Q: The target is an N-acetyltransferase domain-containing protein from Hyphomicrobiales.

Target sequence: MISKRPAIETDKPFLVWLEEACMREYAVALWGSWSPHLNARNSIDDCQIIANDGHDVGCVTVEKHSDHLWLDELFIEPAFQRRGIGSKILWSVIADAEGLETPLRLSVLTTNPALDFYLRHGFRIHQETAERQYLVRQCDPAAIRVVTQL

Starting minibinder: VDFIALFQQLLNARPDERERILDAQPVSAEQRRKLLEKAEELSEFGRGGFQVNEILAIARLSQ

Structure prediction before any mutation:
């Protein structure tokens, strides 16, 4: 059973480890090194811990902006990847954005293969740089009235 | 120079203040250009913050 709970200060060692486990390879490929500090500074506000059958397996962070939601982090530890956990969480974030009638935006490092995962969920590339792809999922006006509960 | 703190200052500043902020810092021309480009990109398209490692890579350009 997949669940979410707000992150607390004692979760920080897990979050530091999780970021490295999920991102080190892609950051090293771009910049040649890895620092073990959180990308979003030291704040865990808006961060939720993802649990699978009572075991912490990931995190998700969504920031609300005036004209969109920003998916800041979606990390699933490698041993639990490819089990549909990431997709289940992403669909819940998409449903939140559609309930607010606002777009959902994020970025992916160009070295990270997660691009295809987001494209399969209806995101499209809005802007690219050498290091990042900026993605957006717009609300479909016809789909706003149909909230899929899975 | 604390490049992480400098970059955070650039992100928080209005775009028309960024060159003045950098004029006060002992950074190379290449570091200056890269910091300005990255601040503009992340202000325009990014919202969640920046990867510490990308700023540290810019810091290494001085030598």
């Amino acid at each position: 059973m997949i669940s979410k709970r707000p992150a607390i200060e004692t979760d920080k060692p897990f979050l530091v480890w999780l970021e490295e486990a999920c991102m080190r390879e892609y950051a090293v490929a771009l910049w040649g090194s890895w620092s073990p500090h959180l990308n979003a500074r030291n704040s865990i506000d808006d961060c939720q811990i993802i649990a699978n059958d009572g075991h912490d397996v990931g995190c998700v962070t969504v920031e609300k902006h005036s004209d969109h939601l920003w998916l800041d982090e979606l990390f699933i530890e490698p041993a639990f990847q490819r089990r549909g956990i990431g997709s289940k969480i992403l669909w819940s974030v998409i449903a939140d954005a559609e309930g607010l009638e606002t777009p959902l935006r994020l970025s992916v490092l160009t070295t990270n293969p997660a691009l295809d995962f987001y494209l399969r969920h209806g995101f499209r590339i809005h802007q690219e740089t050498a290091e990042r792809q900026y993605l957006v999922r717009q609300c479909d006006p016809a789909a706003i009235r149909v909230v899929t509960q899975l | 120079v604390d490049f992480i703190a400098l970059f955070q200052q650039l992100l928080n500043a209005r775009p028309d203040e960024r060159e003045r902020i950098l004029d006060a810092q002992p950074v190379s021309a290449e570091q200056r250009r890269k910091l300005l480009e990255k601040a503009e990109e992340l202000s325009e398209f990014g919202r969640g913050g920046f990867q510490v490692n990308e700023i540290l890579a810019i810091a290494r350009l001085s030598q």

A: The structures and binding effects described here may be plausible, but all are computed rather than measured.

Q: What does F45G/V52A do to the starting binder?

A: Binder F45, in helix 3, rests against target Q127 and Y134 and makes a backbone hydrogen bond to R105. Binder V52, in helix 4, grazes target S35. The modelled interaction gets far weaker, with no reliable placement of the binder. Losing the ring is a likely cause, though the edits are not separated.

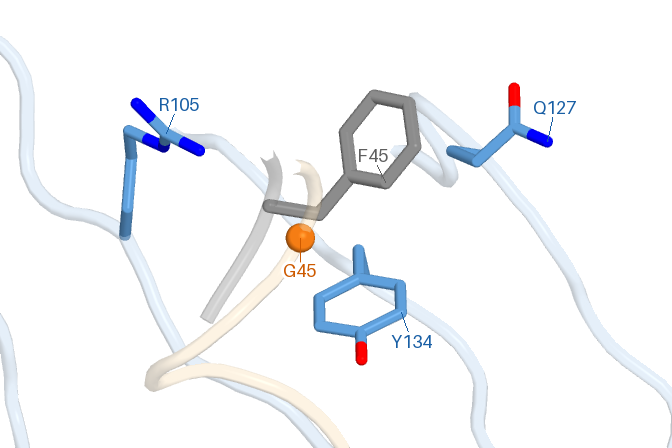
F45G overlaid on the starting pose by target R105, Q127 and Y134, with the old side chain gray, the new residue orange and the target's residues blue. The close-ups each come from a single predicted structure, whose polar contacts are dashed; a bond that most other predictions lack is treated as absent in the text.

Q: How about E41L/E54L?

A: In helix 3, E41 hydrogen-bonds to target T129 and Y134. In helix 4, E54 lies against target W31 and forms a salt bridge with R132. This mutant has a much weaker modelled interaction and no dependable pose. Leucine can make neither polar link, which may explain the loss.

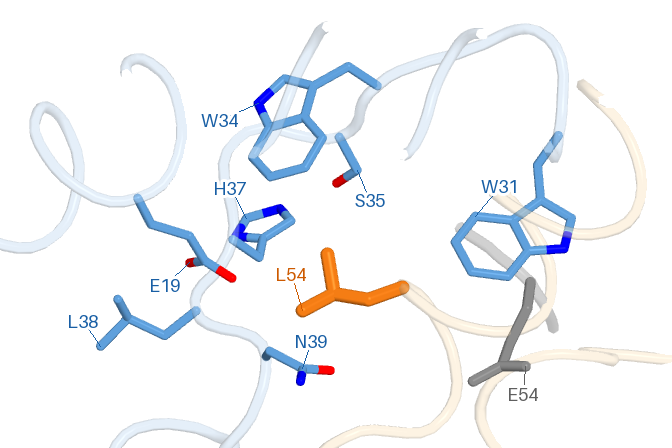
E54L overlaid on the starting pose, with target W31, W34 and S35.

Q: And G46I/V52H?

A: The binder's loop residue G46 brushes target W70 and Y134, as V52 does S35. The modelled interaction weakens greatly, leaving the pose uncertain. The loop may need glycine's flexibility, or either larger side chain may crowd the interface.

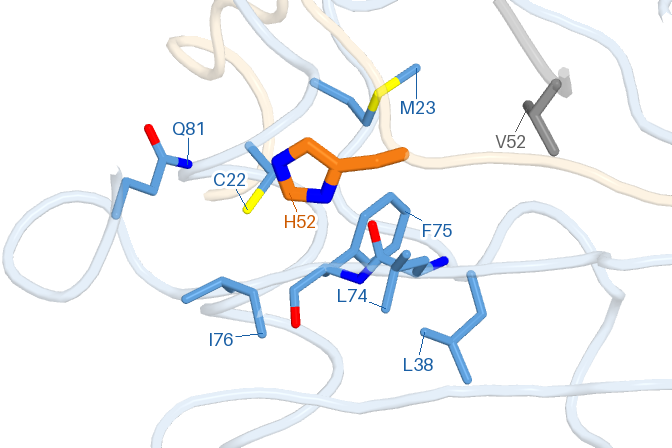
V52H overlaid on the starting pose, with target M23, L38 and F75.

Q: What happens with L42F/F45Y/F50G?

A: In helix 3, L42 leans on target R132, and F45 meets target R105, Q127 and Y134. In the loop, F50 only skims target R132. The modelled interaction gets stronger, so this mutant becomes the incumbent, the design on which edits now build.

F42 keeps the contact with target R132, and Y45 covers target H126 as well as Q127 and Y134. Binder G49 gains a backbone hydrogen bond to target R132, while binder R47 and Q51 lose their packing against target W70 and W31, respectively. An aromatic ring may suit arginine's flat, charged end, and glycine may let the loop settle, but no single edit can take the credit.

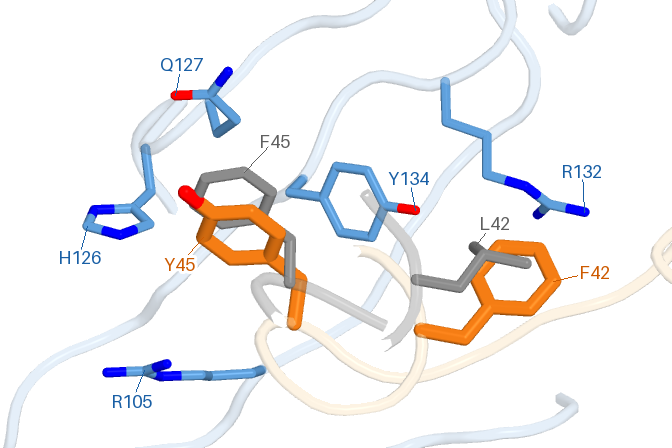
F45Y and L42F with target H126, Q127, R132 and Y134.

Q: What comes of Q8N/Q51M?

A: Q8, in helix 1, just reaches target N39, and Q51, in helix 4, just reaches target R132. The pair strengthens the modelled interaction and joins the incumbent. N8 has no steady partner and M51 still only grazes target R132, so the contacts don't explain the gain.

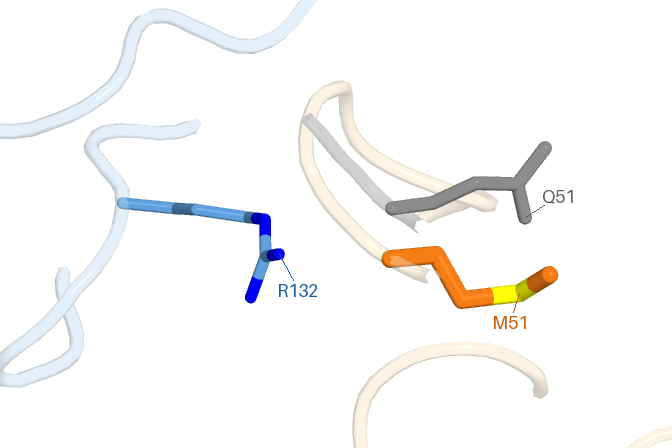
Q51M with target R132.

Q: How does N12D/R47I fare?

A: N12, in helix 1, has no consistent contact, and R47, in the loop, lightly touches target W70 and D72. The modelled interaction grows stronger, and both edits are carried forward. The new side chains converge on target R41, D12 through a salt bridge and I47 through packing. Together they plausibly suit both parts of arginine, its charged tip and its hydrocarbon stem.

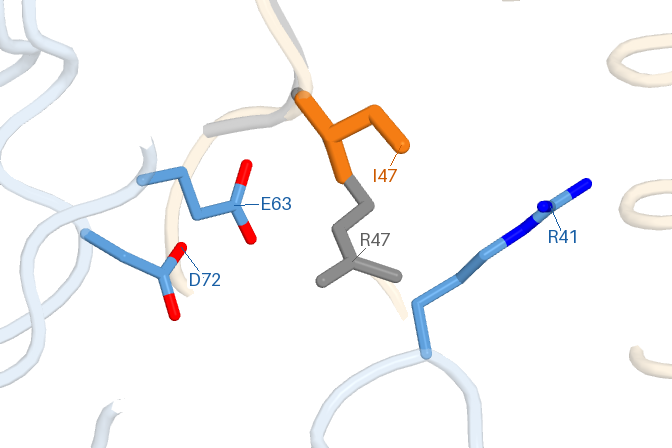
R47I with target R41, E63 and D72.

Q: What about N8F/Y45L?

A: In this incumbent, N8 also lies against target R41, hydrogen-bonding through both backbone and side chain. Y45 covers target H126, Q127 and Y134, with a hydrogen bond to Q127. The result is a far weaker modelled interaction, without a trustworthy pose. Neither new side chain can hydrogen-bond, which probably contributes.

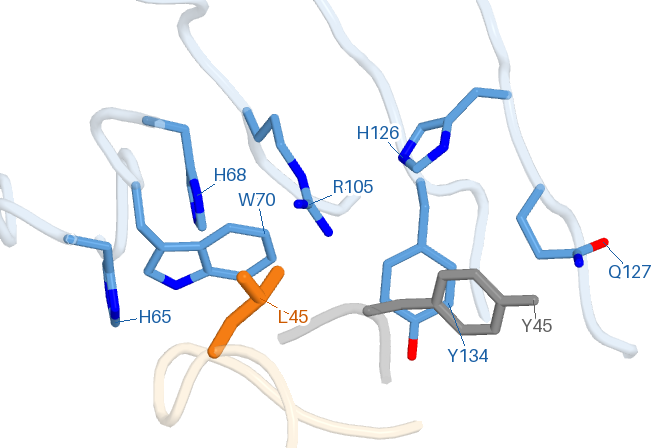
Y45L overlaid on the incumbent's pose, with target H126, Q127 and Y134.

Q: And E54D/L56V?

A: Both sit in helix 4, where E54 meets target W31 and R132, and L56 skims target S35. The modelled interaction gets weaker, so the incumbent stays. Yet D54 keeps the packing and salt bridge, and binder V56 and N53 now press against target S35. The shorter acid may pair less comfortably, but the contacts show no clear cause.

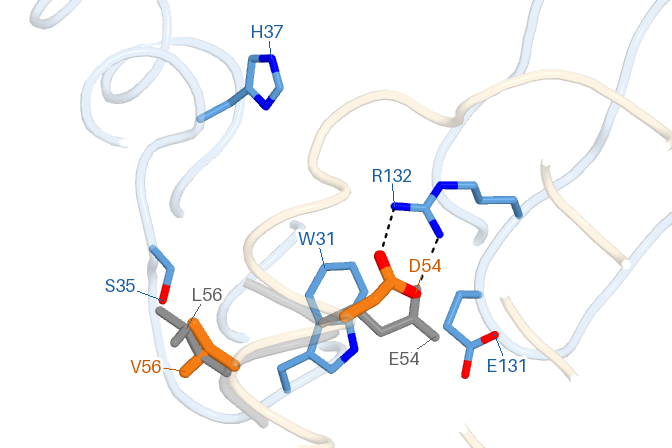
E54D and L56V with target W31, S35 and R132.

Q: What does Y45Q/M51E do?

A: Binder Y45 spans target H126, Q127 and Y134, while M51 now rests on target R41. Here the modelled interaction becomes much weaker. The binder shifts, and its E41 loses the hydrogen bond to target T129. Q45 still bonds to target Q127 and touches Y134 but loses H126, while E51 trades target R41 for a faint contact with R132. This suggests that a hydrogen bond cannot replace the ring, though either edit could be responsible.

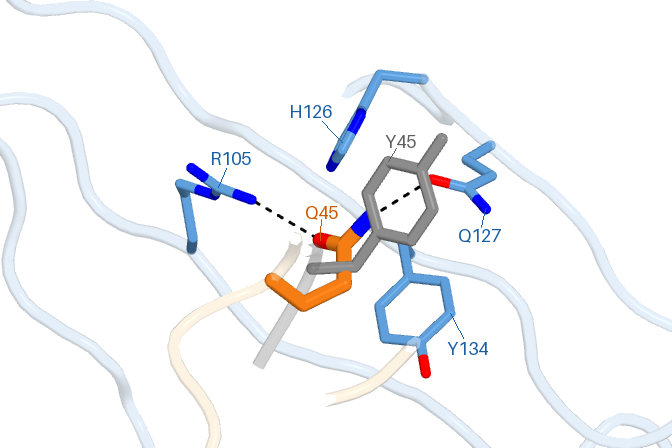
Y45Q with target H126, Q127 and Y134.

Q: How does K38E/G46M compare?

A: K38, in helix 3, forms a salt bridge with target E131 close to R132, and G46 brushes target W70 and Y134. The modelled interaction is far weaker, and no clear pose emerges. Reversing the charge probably sets up repulsion with target E131, and methionine may strain the loop.

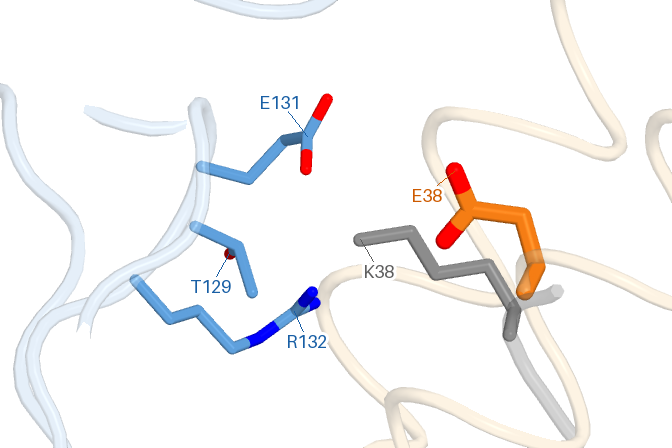
K38E overlaid on the incumbent's pose, with target T129, E131 and R132.

Q: What happens with L56N/A57M?

A: In helix 4, L56 grazes target S35 and A57 sits against target W31. The modelled interaction stays about the same, and the incumbent is kept. N56 and M57 make the same contacts as their predecessors, suggesting that there is room for methionine but little to gain.

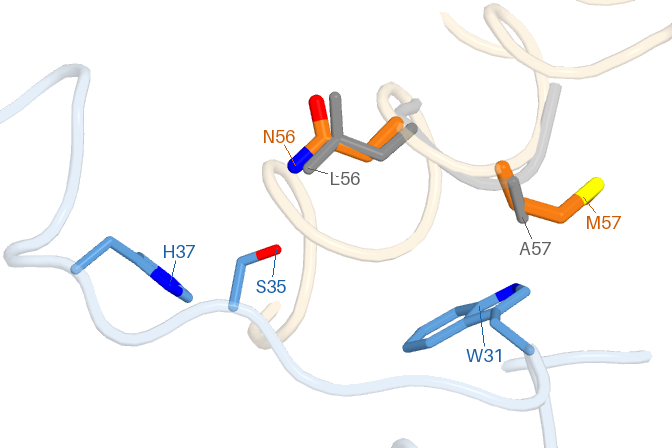
A57M and L56N with target W31, S35 and H37.

Q: And F42Y/E54L/L56N?

A: Binder F42 and E54 both engage target R132, with E54 also on target W31, while L56 skims target S35. This combination weakens the modelled interaction sharply and leaves the pose unresolved. Since L56N is tolerated alongside A57M, suspicion falls on the lost salt bridge or the added hydroxyl.

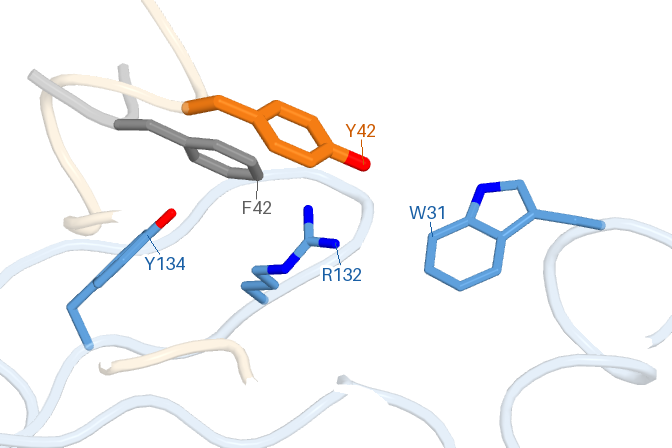
F42Y overlaid on the incumbent's pose, with target W31, R132 and Y134.

Q: What comes of N8D/A57L?

A: N8 hydrogen-bonds to target R41, and A57 touches target W31. The modelled interaction gets much weaker, with no settled placement. Aspartate might seem to suit arginine, but it lacks the amide's hydrogen-bond donor. Branched leucine may also fit worse than flexible methionine. Which matters is unclear.

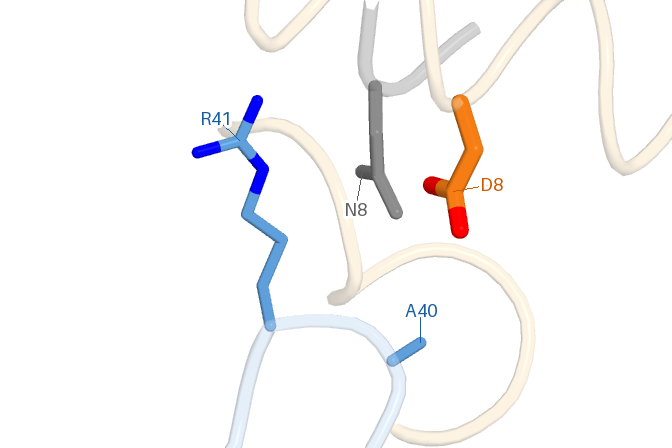
N8D overlaid on the incumbent's pose, with target A40 and R41.

Q: How about E41D/Y45R?

A: E41 bonds to target T129 and Y134, beside Y45 on target H126, Q127 and Y134. A far weaker modelled interaction follows, and the pose is uncertain. Aspartate may fall short of those partners, while arginine may pack poorly in the ring's place.

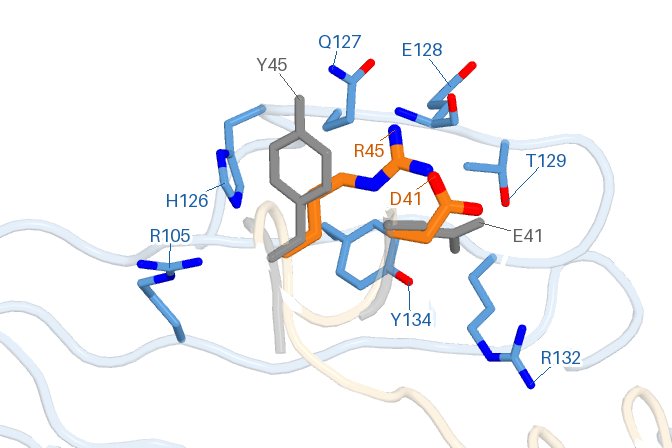
Y45R and E41D overlaid on the incumbent's pose, with target Q127, T129 and Y134.

Q: What does D12E/I47F/R60L do?

A: Binder D12 and I47 hold target R41. R60, in helix 4, hydrogen-bonds to target S33 and the W31 backbone. The modelled interaction weakens greatly, with no reliable pose. Leucine cannot supply those bonds, and the two enlarged side chains may fit badly around target R41.

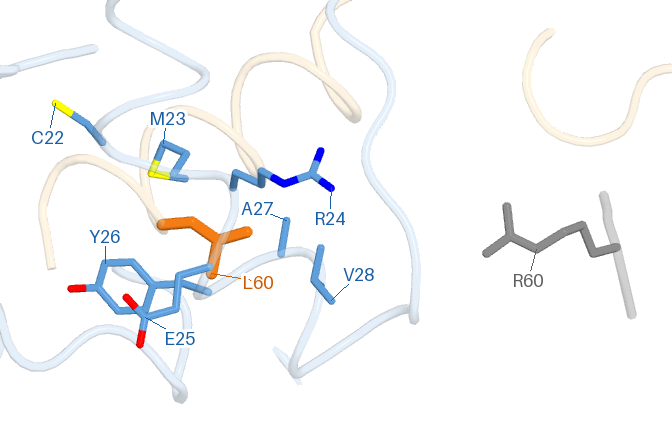
R60L overlaid on the incumbent's pose, with target M23, Y26 and A27.

Q: And E41G/E54A/L56D?

A: E41 engages target T129 and Y134, E54 meets target W31 and R132, and L56 brushes target S35. The modelled interaction comes out far weaker, with no credible placement. Stripping both glutamates probably costs their polar links, and glycine may loosen helix 3.

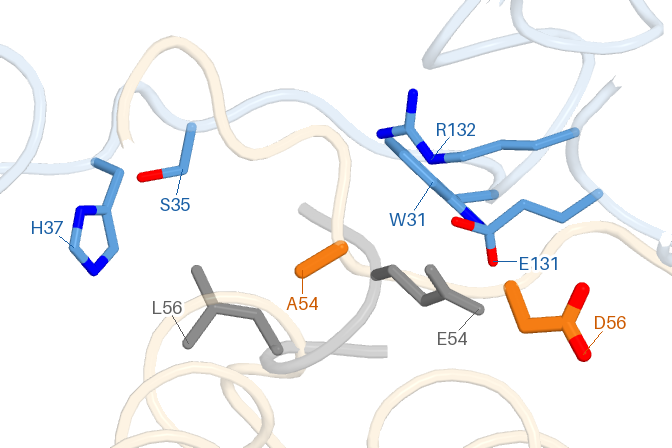
E54A and L56D with target W31, S35 and R132.

Q: How does M51G/N53R fare?

A: M51 leans on target R41. N53, also in helix 4, nestles against target W31 and W34 and hydrogen-bonds to the S35 backbone. These edits make the modelled interaction much weaker and the pose doubtful. Glycine offers no side chain for packing, and arginine may be too long for asparagine's niche.

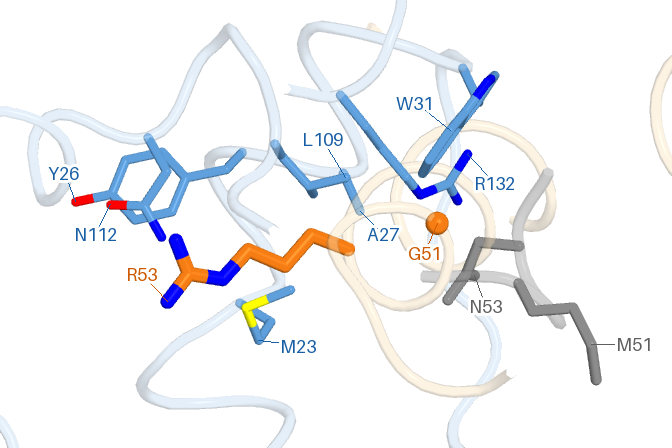
N53R and M51G overlaid on the incumbent's pose, with target M23, W31 and R132.

Q: What about V52A/E54A/A57N?

A: V52 now grazes target H37 and A40. E54 and A57 lie on target W31, and E54 pairs with target R132. The modelled interaction gets far weaker, without a dependable pose. The missing salt bridge is a plausible cause, perhaps compounded by placing a polar amide against the tryptophan.

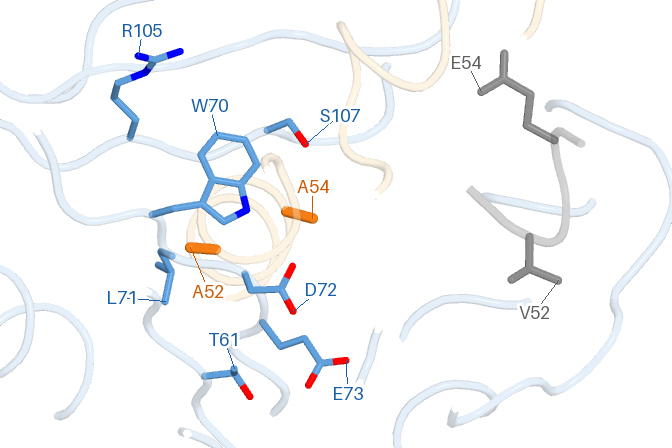
V52A and E54A overlaid on the incumbent's pose, with target W70, D72 and R105.

Q: Which design is best overall?

A: It is the incumbent carrying Q8N/N12D/L42F/F45Y/R47I/F50G/Q51M. Its modelled interaction is far stronger than the starting binder's, and its interface is predicted with confidence.

Final sequence: VDFIALFNQLLDARPDERERILDAQPVSAEQRRKLLEKAEEFSEYGIGGGMVNEILAIARLSQ

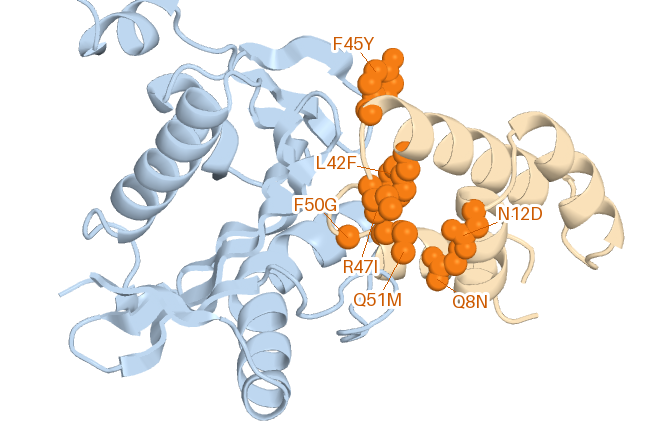
The whole final complex, with the target pale blue, the binder pale orange and side chains that differ from the start as orange spheres.

Q: What does this target want from a binder?

A: The predictions favor surrounding two target arginines with both polar and packing partners. Target R41 takes an amide at binder position 8, aspartate at 12, and hydrophobic side chains at 11, 47 and 51. Target R132 takes phenylalanine at binder position 42, glutamate at 54 and the backbone of G49, in a glycine-rich loop.

Along helix 3, they favor lysine at 38 for target E131, glutamate at 41 for target T129 and Y134, and an aromatic ring at 45 for target H126, Q127 and Y134. Along helix 4, binder N53, A57 and R60 supply close packing and hydrogen bonds to the target stretch from W31 to S35. Binder positions 56 and 57 allow some variation.

The predictions argue against removing the ring at 45, shortening or neutralizing the glutamates at 41 and 54, reversing the charge at 38, enlarging G46, or disturbing the group around target R41. Because every mutant combines edits, these single-position preferences remain inferences.